The target was an ASCH domain-containing protein.

Target sequence: MKRQFLALSIVTPNGTRIAEGIKTLEVRSWVPTQLPVKDLLIVENQNFLVKDTDEEEGVAVALVDVDSVHTWRNDEVNLACASAWSEGYFAWVLSNVRPIKQPVKILAKRKIYQVELDLP

Starting minibinder: QTQAEAFRRLSRRGRRRVRRLARRVQRALHDPRLSDREASRRIVRLLIRMARLFPDASALARFLRAMAAAYGEGKLDDEEVSDGIDYLMRMAQ

Predicted structure:
Amino acid sequence: MKRQFLALSIVTPNGTRIAEGIKTLEVRSWVPTQLPVKDLLIVENQNFLVKDTDEEEGVAVALVDVDSVHTWRNDEVNLACASAWSEGYFAWVLSNVRPIKQPVKILAKRKIYQVELDLP
Amino acid sequence: QTQAEAFRRLSRRGRRRVRRLARRVQRALHDPRLSDREASRRIVRLLIRMARLFPDASALARFLRAMAAAYGEGKLDDEEVSDGIDYLMRMAQ
């Protein structure tokens, strides 16, 4: 059955780290327009996308919820699987992680975008 | 070739030069003494200099030139440039 999802693309390996429950914070300089976000599809891709029209093939690796967002703190570097902390970022609290058993190819795009998928 | 694969082909000296230029971009983004036009021109120039450290066809050269073009045209803001630079700095660690 085909369903509509909001999707977020994340450069490898951090999408897999979310699917594995290791990365529990997603860190961005921007925030979702509304919270909570339910059934956010995590798409893992290979390259940083620059232009709004940039896209490349990625893999849907997990569904998550985004419960809340807060200003990123320097003691949260490990939870974000980040190399270093920087001022000016927001931490998105991820929960209800549902790994996708059979990876599905899907286009990776910038920011939050809509996709249609047939998931079991 | 991915951006990460292109980066791993740099020598230690090349990685130091990327880090140095990336820090200069961050300084220009936050320098209150520069007008918006002066900052924009400097940042575009620095991004192009970084791109020249890689073969023209490499994924990193393309990424850096795309950032320079989009930023110079006003289609990429300061935060988006900073995000791309932070991505580079994470690879350089």
């Amino acid at each position: 059955m085909k369903r509509q999802f909001l999707a977020l693309s994340i450069v490898t390996p951090n999408g897999t780290r979310i699917a594995e429950g290791i990365k529990t914070l997603e860190v961005r300089s921007w925030v979702p327009t509304q919270l909570p976000v339910k059934d956010l599809l995590i798409v893992e891709n290979q390259n940083f996308l620059v232009k709004d029209t940039d896209e490349e093939e990625g893999v849907a690796v997990a569904l998550v919820d985004v419960d809340s967002v807060h200003t990123w703190r320097n003691d949260e570097v490990n939870l974000a699987c980040a190399s270093a902390w920087s001022e000016g970022y927001f931490a998105w609290v991820l929960s209800n992680v549902r790994p996708i058993k059979q990876p599905v190819k899907i286009l990776a795009k910038r920011k939050i975008y809509q996709v249609e998928l047939d998931l079991p | 070739q991915t951006q990460a694969e292109a980066f791993r082909r740099l020598s230690r000296r090349g990685r130091r030069r990327v880090r140095r230029l990336a820090r200069r971009v961050q300084r220009a983004l936050h320098d209150p003494r520069l007008s918006d036009r002066e900052a924009s021109r400097r940042i575009v120039r620095l991004l192009i200099r970084m791109a020249r450290l890689f073969p023209d066809a490499s994924a990193l050269a393309r990424f850096l030139r795309a950032m320079a073009a989009a930023y110079g045209e006003g289609k990429l803001d300061d935060e988006e440039v900073s995000d791309g630079i932070d991505y580079l700095m994470r690879m350089a660690q």

Nothing here was measured: the structures and the effects on binding were all computed predictions.

Relative to the starting design, Thr2Leu/Tyr87Ala was predicted to bind worse. The binder's Thr2 had only grazed the target's Gln46 and Asn47, whereas Tyr87, on its fifth helix, had rested against the target's Val11 and Phe48. The variant could not be placed reliably. Removing an aromatic ring from that hydrophobic patch seemed the likelier cause, though the swaps were not separated.

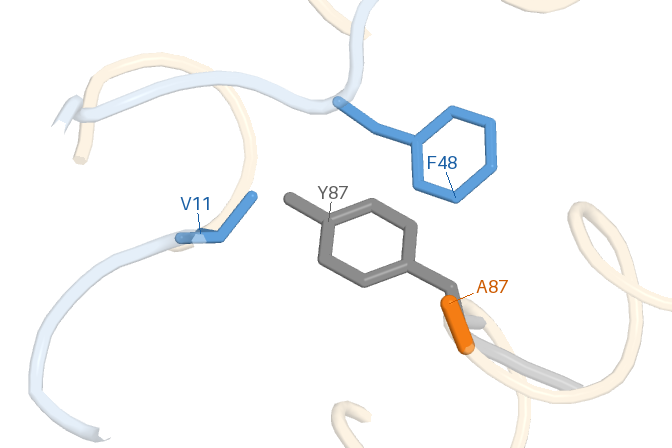
Tyr87Ala laid onto the earlier pose, with the old side chain gray, the new one orange, and target Val11 and Phe48 blue. Dashes in these pictures mark polar contacts in a single prediction; a bond that most other predictions lack is treated as absent in the text.

The binder was next altered by Gln3His/Phe63Trp, and its predicted grip loosened greatly. Gln3, in the first helix, had lain against the target's Asn47 and Phe48 and made hydrogen bonds involving backbone atoms with both. Phe63, in the fourth, had covered the target's Phe48 and Val50. No trustworthy pose emerged; histidine may have failed to mimic the amide, or tryptophan may have been too bulky.

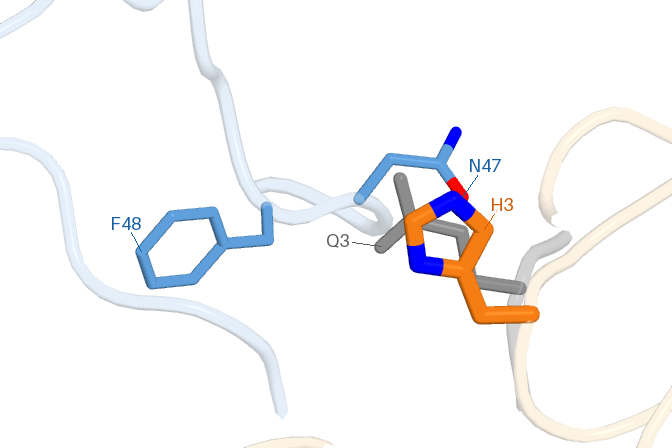
Gln3His laid onto the earlier pose, beside target Asn47 and Phe48.

The Val81Thr/Asp83Leu form was predicted to grip about as tightly as the starting design, and was not kept. Binder position 81 made no lasting contact either way. Leu83 gave up the aspartate's hydrogen bond to the target's Tyr89 and leaned on target Arg28 and Phe48, while the binder's Asp86 gained a hydrogen bond to the backbone of target Ser83. Losses and gains plausibly cancelled.

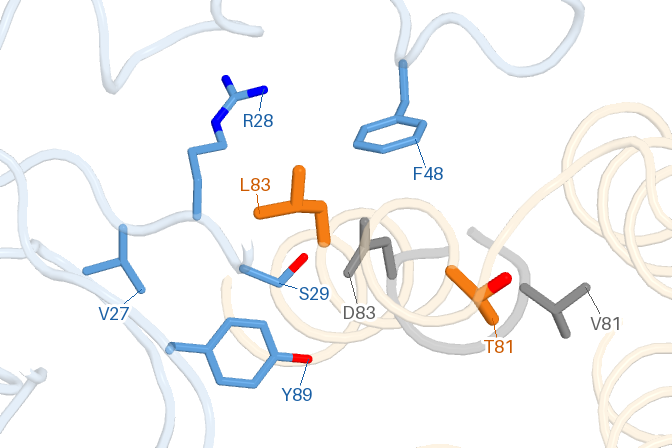
Val81Thr/Asp83Leu with target Val27, Arg28, Ser29, Phe48 and Tyr89.

With Glu80Asp, the binder was expected to bind much as before, so the starting design remained the current lead. Glu80, on the fifth helix, had formed salt bridges with the target's Arg110 and Lys111. The shorter aspartate reached only Arg110, which suggested that the second bridge added little in this setting.

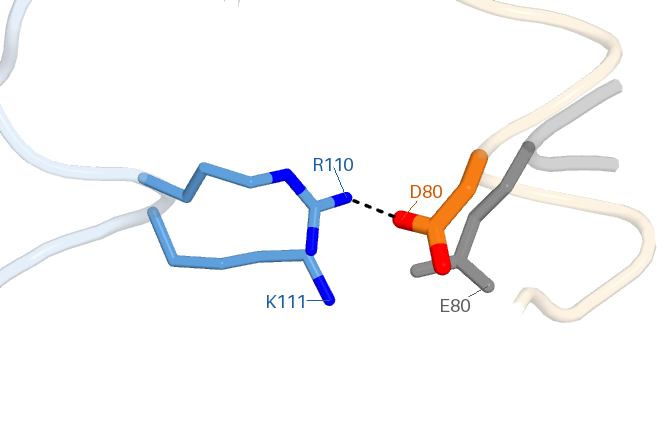
Glu80Asp with target Arg110 and Lys111.

For Tyr87Phe/Arg90Ser, the computed verdict was essentially unchanged binding, and neither swap was retained. Phenylalanine sat on the target's Val11 and Phe48 as tyrosine had, so the ring appeared sufficient here. A turn further along the helix, binder position 90 merely brushed the target's Ser83, whether as arginine or serine.

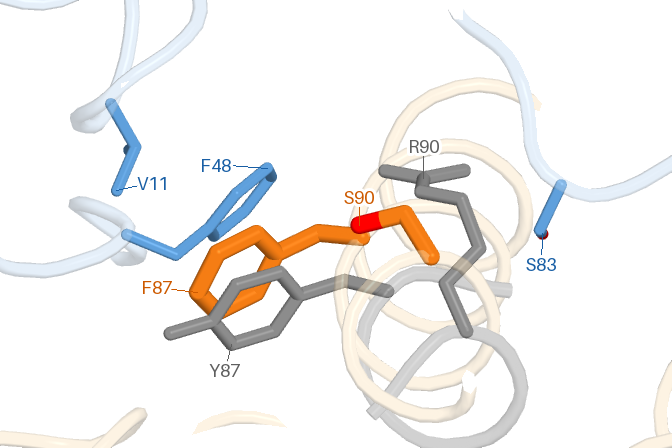
Tyr87Phe/Arg90Ser with target Val11, Phe48 and Ser83.

Were the binder to take on Phe63Glu/Asp86Glu, the prediction ran, it would bind less well. Its Asp86 had made no stable contact, but Phe63 had lain on the target's Phe48 and Val50, where a carboxylate would be costly to bury. That was the likelier culprit, although the variant gave no dependable pose to inspect.

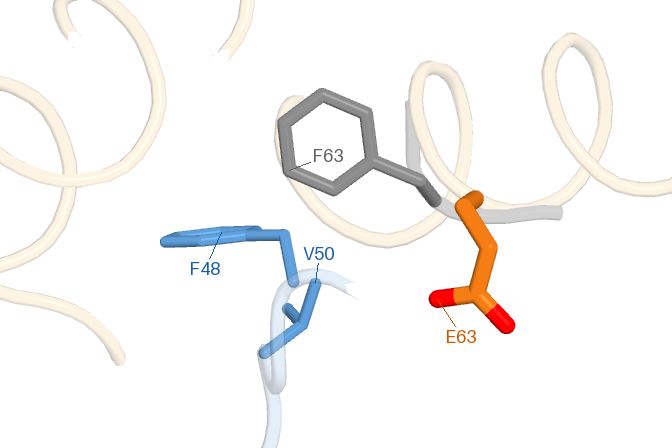
Phe63Glu with target Phe48 and Val50.

Relative to the current lead, still the starting design, Glu79Ser/Asp86Leu was predicted to bind far better. Glu79 had hardly reached the target's Ser29, but serine settled against it and made a backbone hydrogen bond. Leu86 replaced an idle charge with a hydrophobic side chain nestled among the target's Val27, Trp72 and Tyr89.

Other binder residues adjusted too: His30 met target Glu87, Ser82 gained a backbone hydrogen bond to target Tyr89, and Asp83 lost its bond to that tyrosine while coming to rest on target Arg28. The fifth helix seemed better seated, though neither swap could be credited alone. This variant became the current lead.

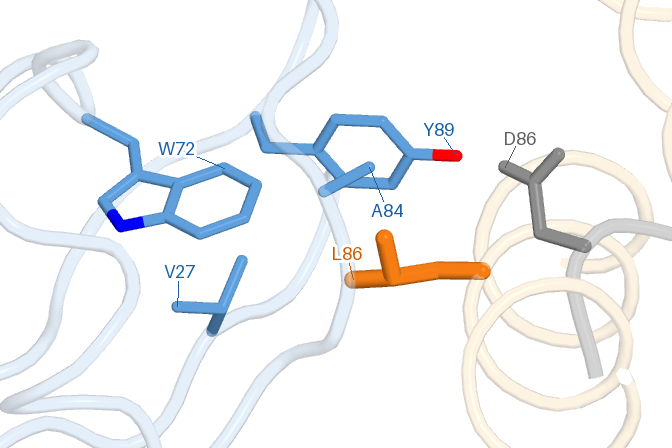
Asp86Leu with target Val27, Trp72, Ala84 and Tyr89.

That lead was altered by Asp83Tyr/Leu86Val, and its modelled grip loosened. The binder's Asp83 had been hydrogen bonding to the target's Ser29 and Trp30; tyrosine abandoned both and lay against target Phe48 and Tyr89. The shorter Val86 lost the leucine's hydrophobic contacts and only skimmed target Ser83. The backbone hydrogen bond of binder Ser79 also moved from target Ser29 to Tyr89, hinting that the helix had shifted. Both swaps were dropped.

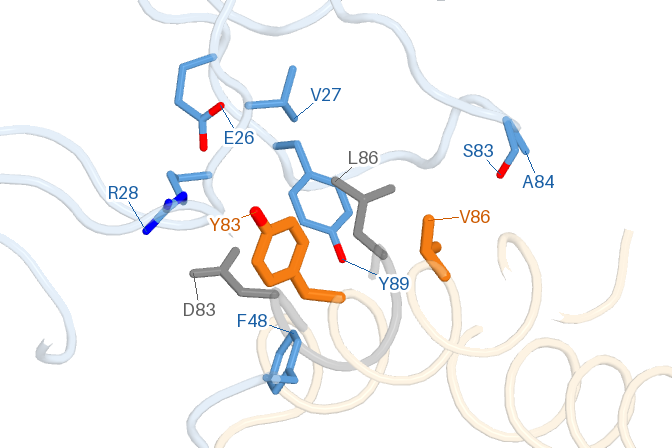
Asp83Tyr/Leu86Val with target Val27, Arg28, Phe48, Ser83 and Tyr89.

The Tyr87Phe form of the current lead was predicted to grip less tightly and was set aside. The ring still covered the target's Val11 and Phe48, but the binder's Arg90 lost contact with target Asn14. The same swap had been tolerated alongside Arg90Ser in the starting design, so the hydroxyl perhaps mattered only once Arg90 was engaged nearby.

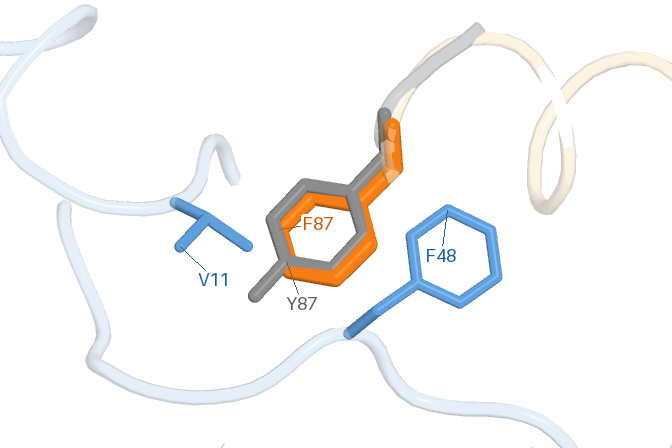
Tyr87Phe with target Val11 and Phe48.

With Gln3Tyr/Met67Val, the binder was expected to bind far less avidly. The swaps removed the amide that had bonded to the backbone of target Phe48 and shortened a fourth-helix side chain that had touched target Val50. The complex could not be modelled with confidence. Both variants replacing Gln3 had now fared very poorly, which implicated the glutamine, though each carried a second swap.

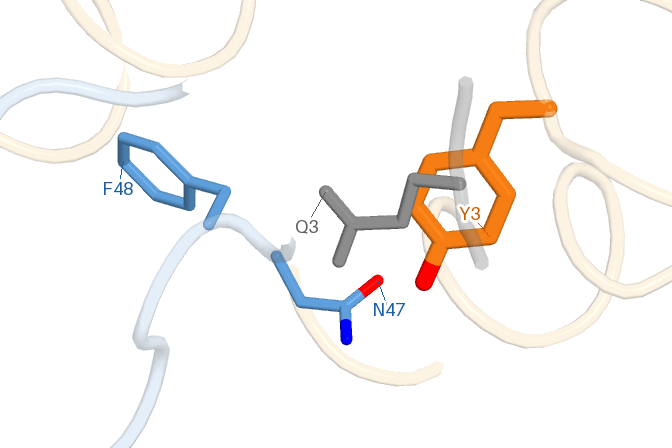
Gln3Tyr with target Asn47 and Phe48.

For Gln26Asn, the prediction was binding on a par with the current lead, which stayed in place. Gln26, on the binder's second helix, had hydrogen bonded to the target's Ser86 and Tyr89. The shorter amide kept only the bond to Ser86, so the other was apparently dispensable.

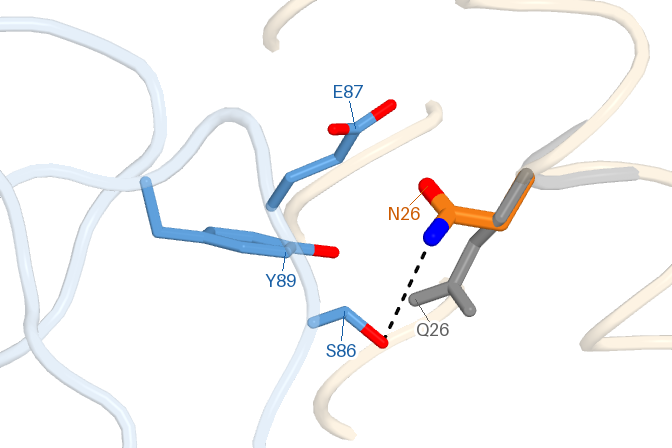
Gln26Asn with target Ser86, Glu87 and Tyr89.

Were the binder to take on Arg90Leu, the computed result would be a large loss of binding. Arginine had lain against the target's Asn14, despite the like charge of target Arg17 nearby; leucine touched the target's Ala82 instead. Further away, the binder's His30, Ser79 and Ser82 lost packing, although some new contacts formed. With Arg90Ser tolerated earlier, the long side chain seemed to matter specifically in the rearranged interface.

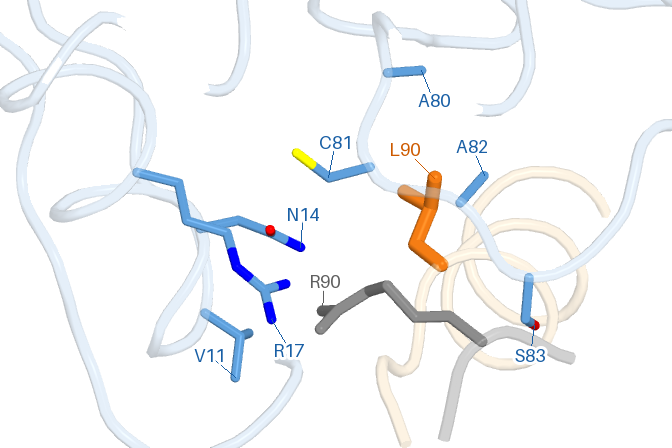
Arg90Leu with target Val11, Asn14, Arg17, Ala82 and Ser83.

Relative to the current lead, Ser82Ala was predicted to bind better, and it was carried forward. Both residues sat against the target's Tyr89 and made a backbone hydrogen bond to it, so the contacts did not explain the gain. Alanine favors helices and has no hydroxyl to desolvate beside an aromatic ring, either of which might have helped.

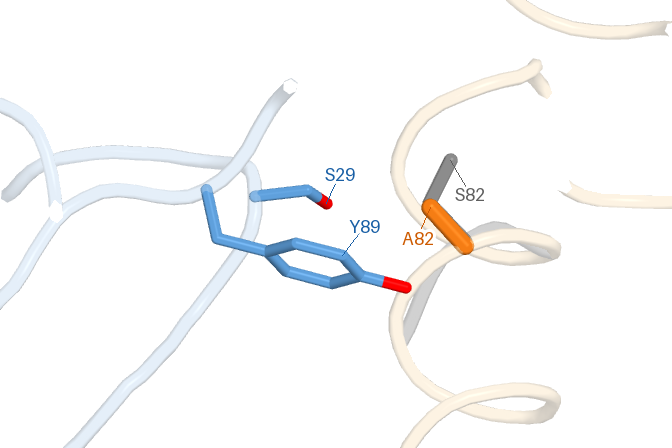
Ser82Ala with target Ser29 and Tyr89.

The binder was then altered by Asp77Glu/Glu80Asp. Its predicted grip tightened, making this the current lead. Position 77, in a binder loop, had no persistent target contact before or after. Asp80 kept the salt bridges to both target Arg110 and Lys111 while avoiding the glutamate's close approach to target Asp52; meanwhile binder Met67 left target Val50. Reduced repulsion was a plausible reason, but Glu80Asp alone had been neutral in the starting design, so the altered interface or Glu77 presumably contributed.

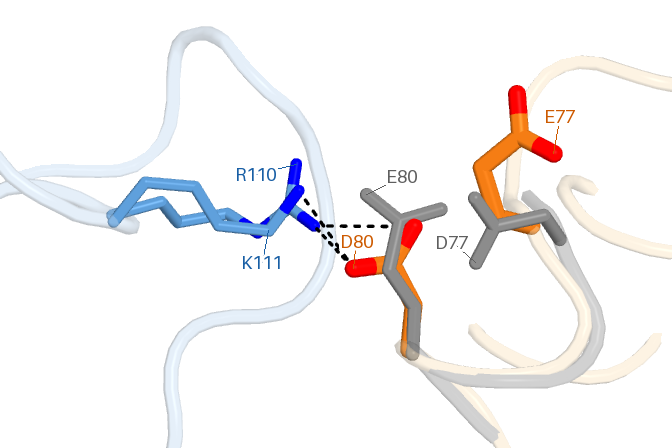
Asp77Glu/Glu80Asp with target Arg110 and Lys111.

The Gln1Glu form was modelled as gripping about as tightly as the current lead and was not adopted. Neither residue at the binder's amino terminus held any steady contact with the target, so the added charge probably had little to act on.

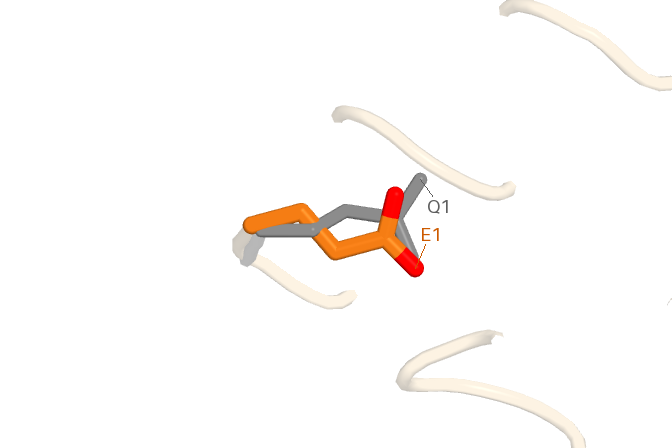
Gln1Glu, with no target residue near enough to be drawn.

With Gly84Leu, the binder was expected to bind less avidly. Gly84, on the fifth helix, had scarcely met the target's Phe48. Leucine pressed against that ring and binder Met67 regained target Val50, but binder Phe63 lost its hold on Phe48, and binder Ser79 its packing against target Ser29. The added bulk seemed to displace more useful contacts than it supplied.

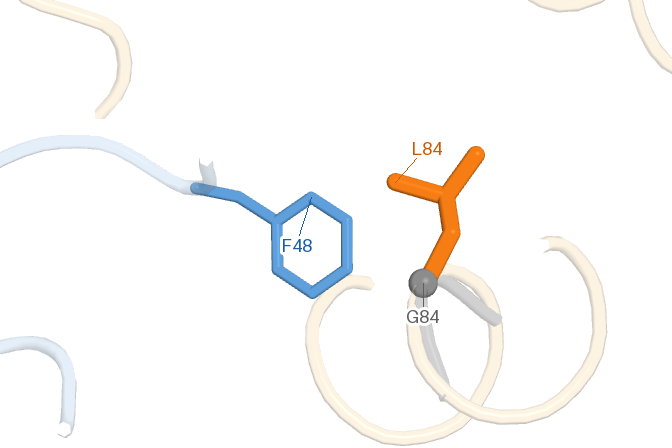
Gly84Leu with target Phe48.

The best design overall therefore carried Asp77Glu/Glu79Ser/Glu80Asp/Ser82Ala/Asp86Leu. It had a confidently modelled interface and was predicted to bind far better than the starting design.

Final sequence: QTQAEAFRRLSRRGRRRVRRLARRVQRALHDPRLSDREASRRIVRLLIRMARLFPDASALARFLRAMAAAYGEGKLEDSDVADGILYLMRMAQ

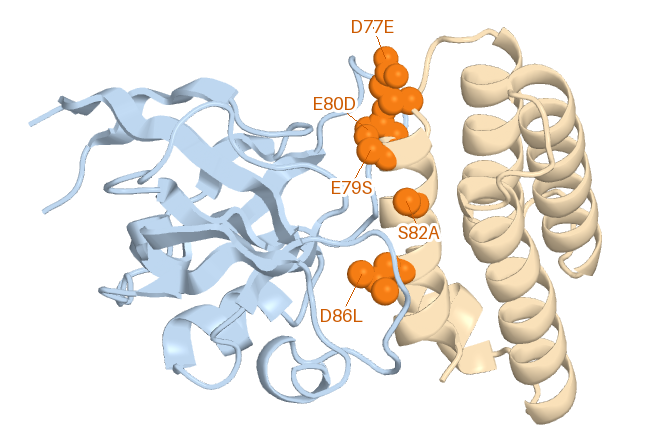
The final complex, with the target pale blue, the binder pale orange, and side chains that differ from the start as orange spheres.

Taken together, the predictions favored a binder that covered two hydrophobic areas of the target: aromatic rings at binder positions 63 and 87 over target Val11, Phe48 and Val50, and leucine at 86 against target Val27, Trp72 and Tyr89. They favored small residues where the fifth helix ran close to the target, namely Ser79, Ala82 and Gly84. The preferred polar contacts joined binder Gln3 to target Asn47 and Phe48, binder Asp83 to target Ser29 and Trp30, and a binder acid at 80 to target Arg110 and Lys111.

Once the binder had Ser79 and Leu86, single swaps argued against removing the hydroxyl of its Tyr87, trading Arg90 for leucine, or adding bulk at 84. Paired swaps argued, less conclusively, against aromatic rings at binder positions 3 and 83, charge or extra bulk at 63, and smaller side chains at 86 and 87.